# Substitutions in a minibinder against a UBP-type domain-containing protein

The target is a UBP-type domain-containing protein from Actinomycetes.

Target sequence: MRYVDPHVPLIRPVRPRTPGSCEDCVAAGTPWLHLRMCRTCGRVGCCDSSPMRHARAHAHTAGHPIVRSLELGENWSWCYVDEAYV

Starting binder sequence: QEEATVRMRREGSLYFVIITDPDGREMRYITSRNAYRLIREDYLGGADIRTIPADRADEVKRILTAP

Co-folded model of the target and the binder:
Amino acid sequence: MRYVDPHVPLIRPVRPRTPGSCEDCVAAGTPWLHLRMCRTCGRVGCCDSSPMRHARAHAHTAGHPIVRSLELGENWSWCYVDEAYV
Amino acid sequence: QEEATVRMRREGSLYFVIITDPDGREMRYITSRNAYRLIREDYLGGADIRTIPADRADEVKRILTAP
């Protein structure tokens, strides 16, 4: 049976709030390596290889488990709760 | 000790990292400018190609594929 992430219903038709930047990184003065967009609210955070992992932190704090990569050539989504591609 | 070759390549606005595993398999990644610069500086000493230990190349792969 094909895995379907139970958090998919939380996805909304959103656009990135800050295309090209992690707004929490800007506020904290910390760098990011890759950008992720929360697929529930559009908040843009930084990836797990970035020092602060803001996208993961937002997922847990806001209850918005699923992000989409904003990097060129990437079309994947990830659930931080289930640690799986969606 | 196993080693991998990491090659950095920029083509216009695209940033590529190419990793050749010890068994000769080649993987190509498109990445961000920030990740490209960090990898080149911290793993290749600013060079465009470098052979590094396989466990260090695994760190590079984790940077390139982290969610």

Every structure and every effect on binding described here is computed, and none has been measured.

## Alanine 35 to lysine

Binder Ala35 sits in the first helix, where it rests against target His34. Compared with the starting design, lysine here is predicted to make a poorer binder.

The candidate has no reliable modelled pose, so its contacts are unknown. A long, charged side chain may be hard to fit where a methyl group meets the histidine ring. The starting design remains the current lead.

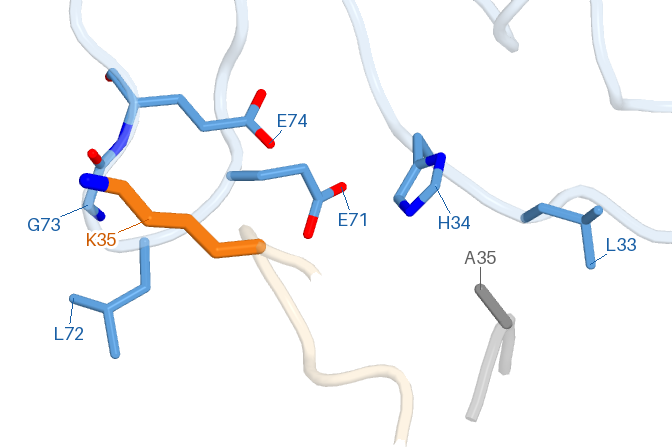
Alanine 35 to lysine is overlaid on the earlier pose, with the old side chain gray, the new one orange, and target residues including Leu33, His34 and Glu71 blue. The close-ups each come from a single predicted structure, whose polar contacts are dashed; the text goes by what most predictions agree on, which may be fewer bonds.

## Asparagine 34 to histidine

Binder Asn34, also in the first helix, hydrogen-bonds to the backbone of target Trp32 and leans on target Leu33. For the histidine candidate, the computed verdict is impaired binding.

No dependable complex emerges. Histidine can form hydrogen bonds too, but its ring probably cannot present them with the geometry of the smaller amide. Asn34 stays.

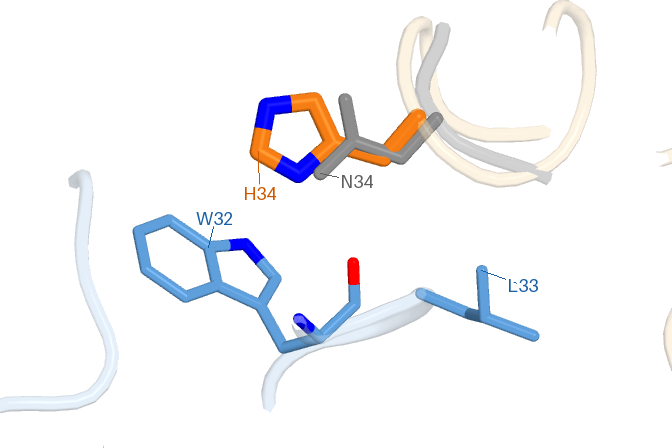
Asparagine 34 to histidine is shown beside target Trp32 and Leu33.

## Alanine 66 to lysine and proline 67 to aspartate

These residues form the binder's C-terminal tip. Ala66 touches target Asp48 and Ser49, while Pro67 lies against target Asp48, Trp78 and Tyr80. Both hydrogen-bond through their backbones to target Arg36, and Pro67 does so to Tyr80 as well. With both substitutions made, the binder is expected to bind far worse.

Its placement becomes uncertain, and the pair is dropped. Aspartate would bring negative charge to aromatic rings and an acidic target residue, a plausible mismatch, although the lysine could also be responsible.

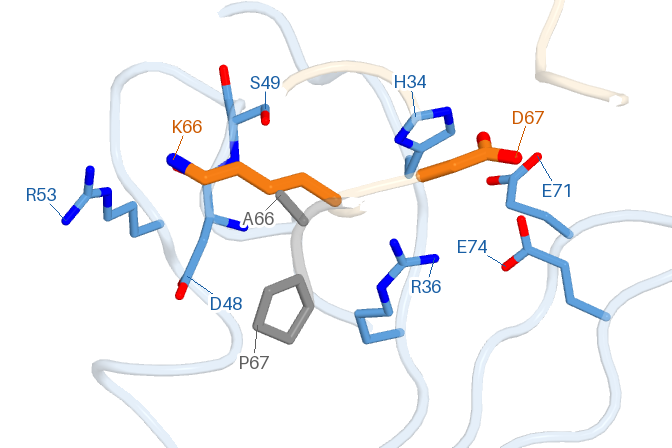
Alanine 66 to lysine and proline 67 to aspartate are overlaid on the earlier pose near target Arg36, Asp48 and Ser49.

## Alanine 35 to serine and leucine 64 to threonine

Binder Ala35 contacts target His34, which binder Leu64 only grazes from the second helix. Relative to the current lead, this pair is predicted to strongly disfavor complex formation.

There is no trustworthy pose to inspect. Both substitutions put hydroxyl groups at nonpolar positions, and both residues are poorer helix formers than those they replace, so the cost could lie in the binder's own fold. Neither is kept.

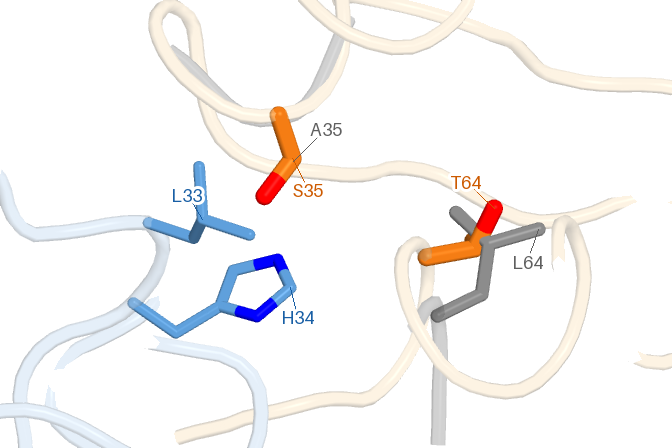
Alanine 35 to serine and leucine 64 to threonine are overlaid on the earlier pose with target Leu33 and His34.

## Alanine 35 to tyrosine and isoleucine 63 to serine

This candidate enlarges binder Ala35, next to target His34, and shrinks binder Ile63, which meets target Ser49 from the second helix. The predicted verdict is reduced binding.

The binding geometry is unresolved. Tyrosine might crowd His34, and serine gives up the nonpolar bulk of isoleucine, but the two effects cannot be separated. The current lead stands.

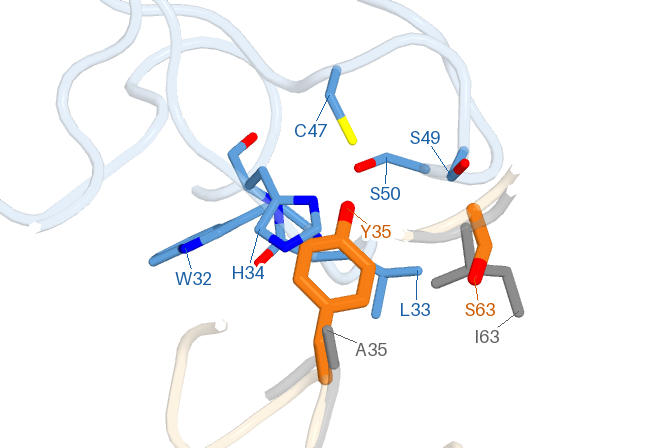
Alanine 35 to tyrosine and isoleucine 63 to serine are overlaid on the earlier pose near target Leu33, His34 and Ser49.

## Isoleucine 30 to arginine and proline 67 to isoleucine

Binder Ile30, in the third strand, makes only glancing contact with target Leu72 and Glu74. Binder Pro67 lies on target Asp48, Trp78 and Tyr80, with backbone hydrogen bonds to Arg36 and Tyr80. Relative to the current lead, the candidate is predicted to bind far better.

Arg30 now hydrogen-bonds to the backbone of target Leu72. Ile67 trades the proline's hydrogen bonds for a backbone-to-backbone one with target Asp48, and nestles among target Trp76, Trp78, Tyr80 and Tyr85. Elsewhere, binder Ala35 loses its contact with target His34.

A branched hydrocarbon is a natural partner for that aromatic cluster, and arginine has the reach to find a backbone carbonyl at the edge of the site. Either or both could explain the gain. The two are carried forward in the new lead.

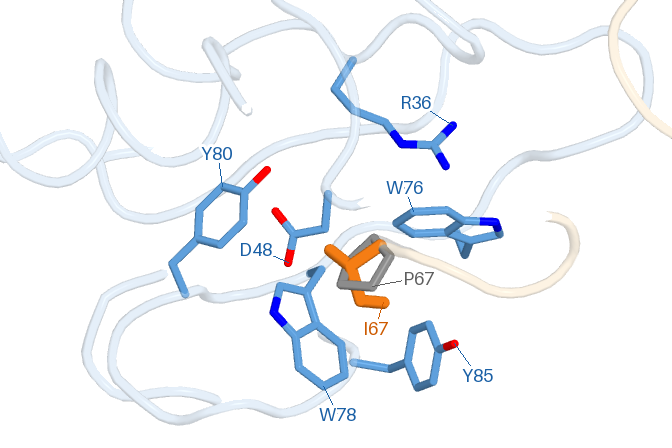
Proline 67 to isoleucine is shown with target Arg36, Asp48, Trp76, Trp78, Tyr80 and Tyr85.

## Isoleucine 63 to histidine and isoleucine 67 to tryptophan

In the current lead, binder Ile63 just brushes target Leu33, His34 and Ser49, while binder Ile67 occupies the aromatic cluster. These substitutions are predicted to leave a much poorer binder.

No convincing pose is found. Tryptophan may be too large for the space among the target's rings, or the more polar histidine may sit badly on the second helix. Both isoleucines stay.

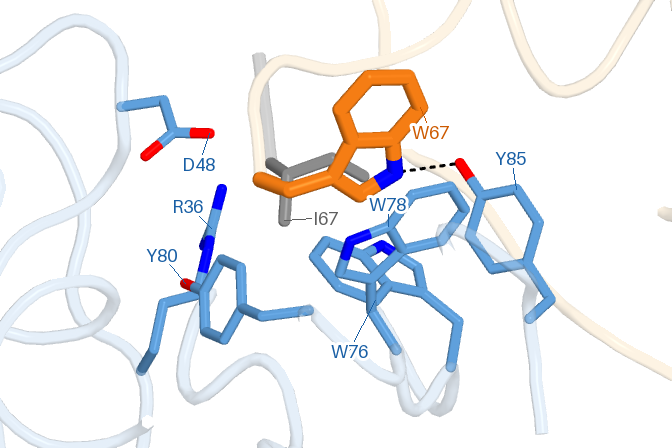
Isoleucine 67 to tryptophan is shown with target Trp76, Trp78, Tyr80 and Tyr85.

## Alanine 66 to asparagine and isoleucine 67 to aspartate

Binder Ala66 touches target Asp48 and Ser49 and hydrogen-bonds through its backbone to target Arg36. Binder Ile67 engages the aromatic cluster and the backbone of target Asp48. For this candidate, the computed verdict is severely impaired binding.

The complex cannot be modelled with confidence, and the lead is unchanged. As with the earlier Asp67 candidate, a carboxylate probably suits this patch poorly, but position 66 changes in both cases, so aspartate cannot take all the blame.

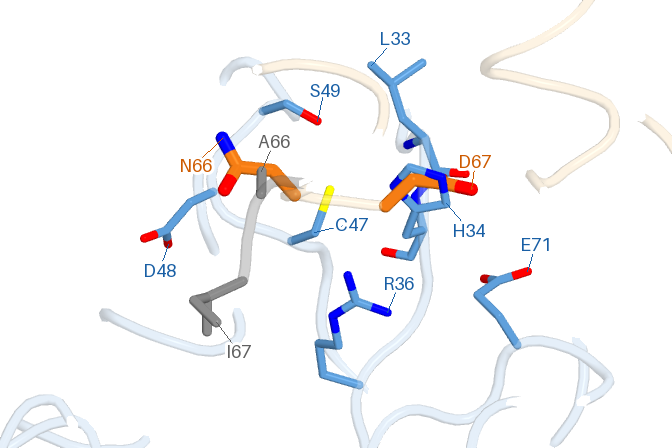
Alanine 66 to asparagine and isoleucine 67 to aspartate are overlaid on the earlier pose near target Arg36, Asp48 and Ser49.

## Leucine 38 to phenylalanine

Binder Leu38, in the first helix, makes a hydrophobic contact with target Leu33. With phenylalanine in its place, the binder is expected to bind better.

Phe38 keeps the same partner, and binder Ala35 regains its contact with target His34. The broader ring probably covers the target leucine more fully and may help seat the helix against this loop. Because the substitution comes alone, the gain can be assigned to it. This candidate becomes the current lead.

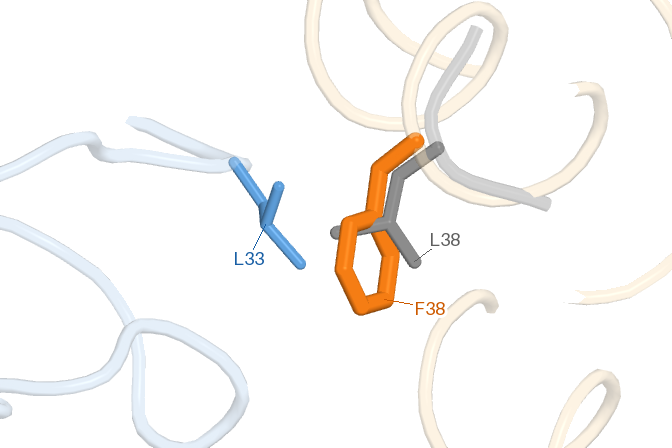
Leucine 38 to phenylalanine is shown beside target Leu33.

## Aspartate 48 to serine

This is the binder's own Asp48, a loop residue with no persistent target contact. Relative to the current lead, serine seems to leave modelled complex formation essentially unaffected.

Ser48 finds no steady partner either, which likely explains why removing the charge matters so little. It is not carried forward.

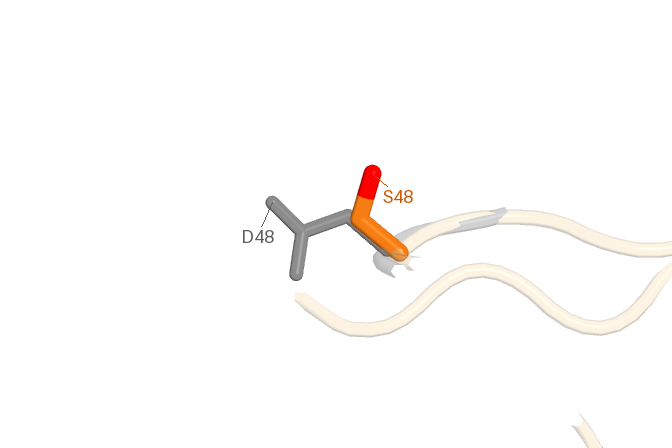
Binder aspartate 48 to serine is shown, with no target residue near enough to draw.

## Threonine 31 to aspartate

Binder Thr31, in the loop before the first helix, hydrogen-bonds to target His34. The predicted verdict on aspartate is greatly reduced binding.

Asp31 still hydrogen-bonds to His34 and also presses against it, while binder Ala66 loses contact with target Ser49. These contacts do not explain so large a drop. One possibility is that stripping water from a carboxylate costs more than the hydrogen bond returns. Thr31 stays.

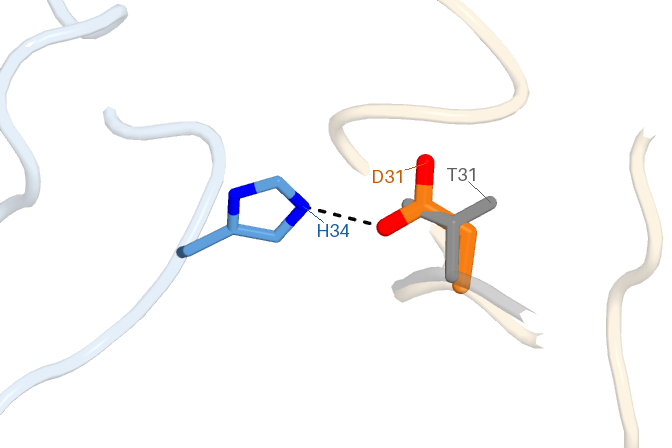
Threonine 31 to aspartate is shown beside target His34.

## Isoleucine 63 to arginine and alanine 66 to methionine

Binder Ile63 and Ala66 both touch target Ser49 in the current lead, and the Ala66 backbone hydrogen-bonds to target Arg36. The candidate is predicted to bind far worse.

Yet Arg63 adds hydrogen bonds with Ser49, Met66 keeps the Arg36 bond and also reaches target Asp48, and binder Ala35 picks up target Leu33. The contacts alone do not account for the loss. Long, flexible side chains may be costly to immobilize here, so extra contacts need not mean a better design. Neither substitution is kept.

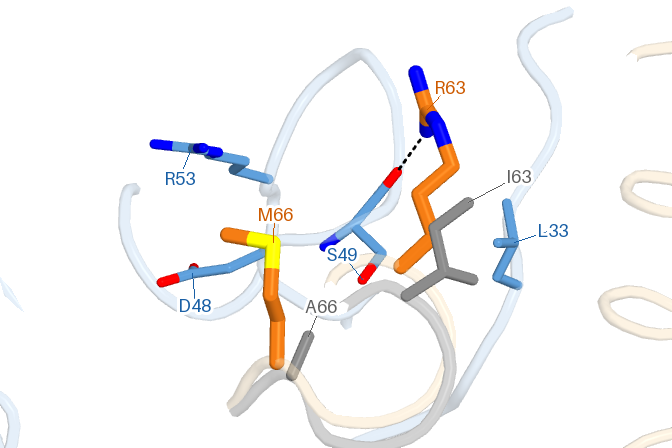
Isoleucine 63 to arginine and alanine 66 to methionine are shown with target Leu33, Asp48, Ser49 and Arg53.

## Serine 13 to arginine

Binder Ser13 lies in a loop and has no consistent contact with the target. Against the current lead, arginine is predicted to leave binding about the same.

Despite its length, Arg13 gains no lasting contact and presumably stays in solvent. The lead keeps serine.

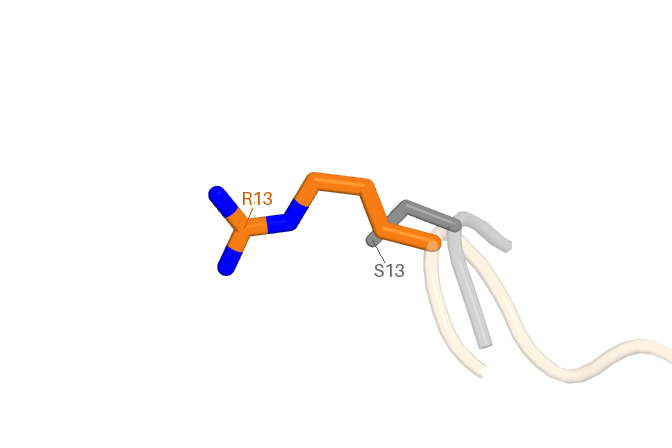
Serine 13 to arginine is shown, with no target residue within drawing range.

## Asparagine 34 to arginine and phenylalanine 38 to methionine

Both binder residues rest on target Leu33, and Asn34 also hydrogen-bonds to the backbone of target Trp32. For this pair, the computed verdict is a badly impaired binder.

It has no well-defined pose and is set aside. Replacing a compact amide and a rigid ring with flexible chains plausibly spoils the fit around Leu33. That agrees with the single substitutions at these positions, though each one's share here is unknown.

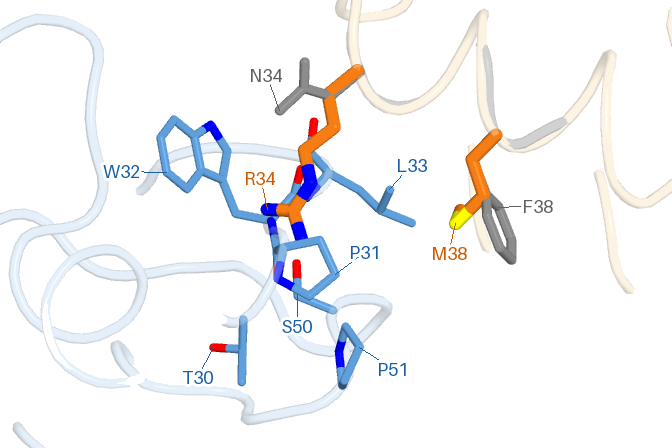
Asparagine 34 to arginine and phenylalanine 38 to methionine are overlaid on the earlier pose near target Pro31, Trp32 and Leu33.

## Arginine 37 to leucine

Binder Arg37 is in the first helix, next to Phe38, but has no stable target partner. If it becomes leucine, the binder is expected to bind about equally well.

Leu37 does not engage the target either, suggesting that this position points away from the contact face. The current lead is retained.

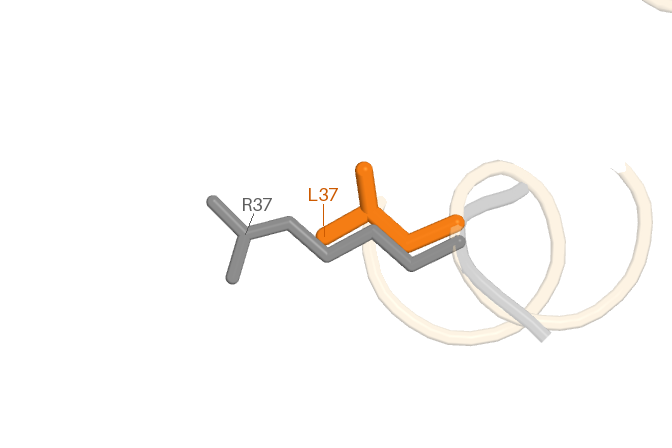
Arginine 37 to leucine is shown, with no target residue close enough to appear.

## Aspartate 42 to asparagine and isoleucine 67 to proline

Binder Asp42, in the first helix, makes no regular target contact. Binder Ile67 sits in the aromatic cluster and bonds to the backbone of target Asp48. Relative to the current lead, the pair seems to leave predicted complex formation about the same.

Asn42 remains uninvolved. Pro67 recovers its backbone hydrogen bonds to target Arg36 and Tyr80 and lies against Asp48, Trp78 and Tyr80. Those bonds may offset its narrower aromatic contact. This hints that Arg30 matters to the earlier gain, but no candidate isolates it, and both Asn42 and Phe38 complicate the comparison. The lead keeps Asp42 and Ile67.

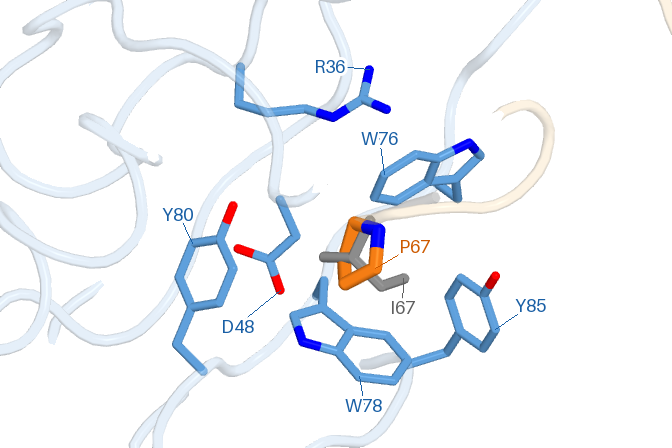
Isoleucine 67 to proline is shown with target Arg36, Asp48, Trp76, Trp78, Tyr80 and Tyr85.

## Alanine 66 to serine

Binder Ala66 touches target Ser49 and hydrogen-bonds through its backbone to target Arg36. The predicted verdict on serine is roughly unchanged binding.

Ser66 keeps the Arg36 bond and hydrogen-bonds to both the backbone and side chain of Ser49. These new bonds probably just replace ones made with water. Alanine stays.

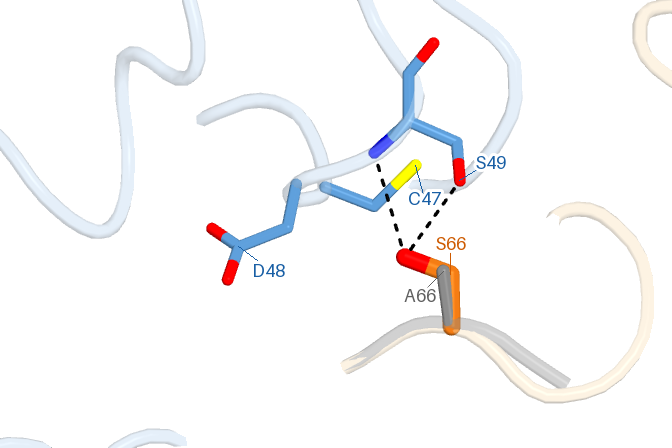
Alanine 66 to serine is shown with target Cys47, Asp48 and Ser49.

## The resulting design and what the target wants

The best design combines isoleucine 30 to arginine, leucine 38 to phenylalanine and proline 67 to isoleucine. It is predicted to bind far better than the start, with a confidently modelled interface.

Final binder sequence: QEEATVRMRREGSLYFVIITDPDGREMRYRTSRNAYRFIREDYLGGADIRTIPADRADEVKRILTAI

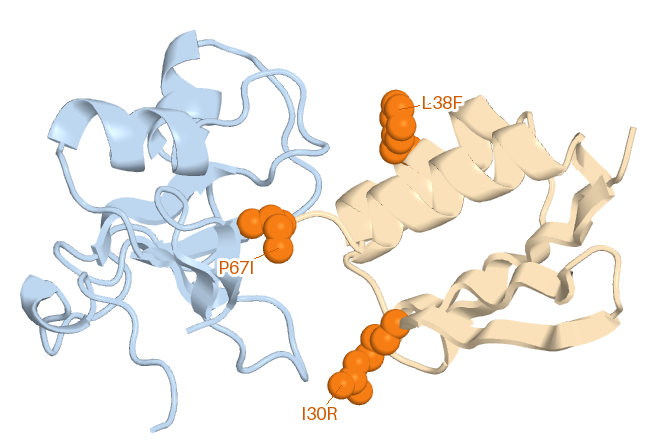
The whole final complex is shown with the target pale blue, the binder pale orange, and the substituted side chains Arg30, Phe38 and Ile67 as orange spheres.

The predictions favor a binder that holds two patches. At the target loop from Trp32 to His34, they favor compact, neutral hydrogen-bonding residues, here binder Thr31 and Asn34, along with a small Ala35 and an aromatic Phe38 over target Leu33. Binder Ser32 also bonds to the Leu33 backbone, though it is never varied. Arg30 is worth retaining as part of a favorable pair, but its bond to target Leu72 is not among the final design's contacts.

At the target's aromatic cluster, the predictions favor a medium-sized nonpolar residue at binder position 67, either isoleucine or proline. Nearby, they favor Ile63 against target Ser49 and a small residue at 66, alanine or serine, whose backbone meets target Arg36.

They disfavor aspartate at binder position 31, histidine at 34 and lysine at 35. On the weaker evidence of paired substitutions, they also argue against aspartate or tryptophan at 67, larger residues at 66, and polar replacements at 63 or 64. The substitutions tried away from the interface, at binder positions 13, 37, 42 and 48, offer no evident predicted benefit.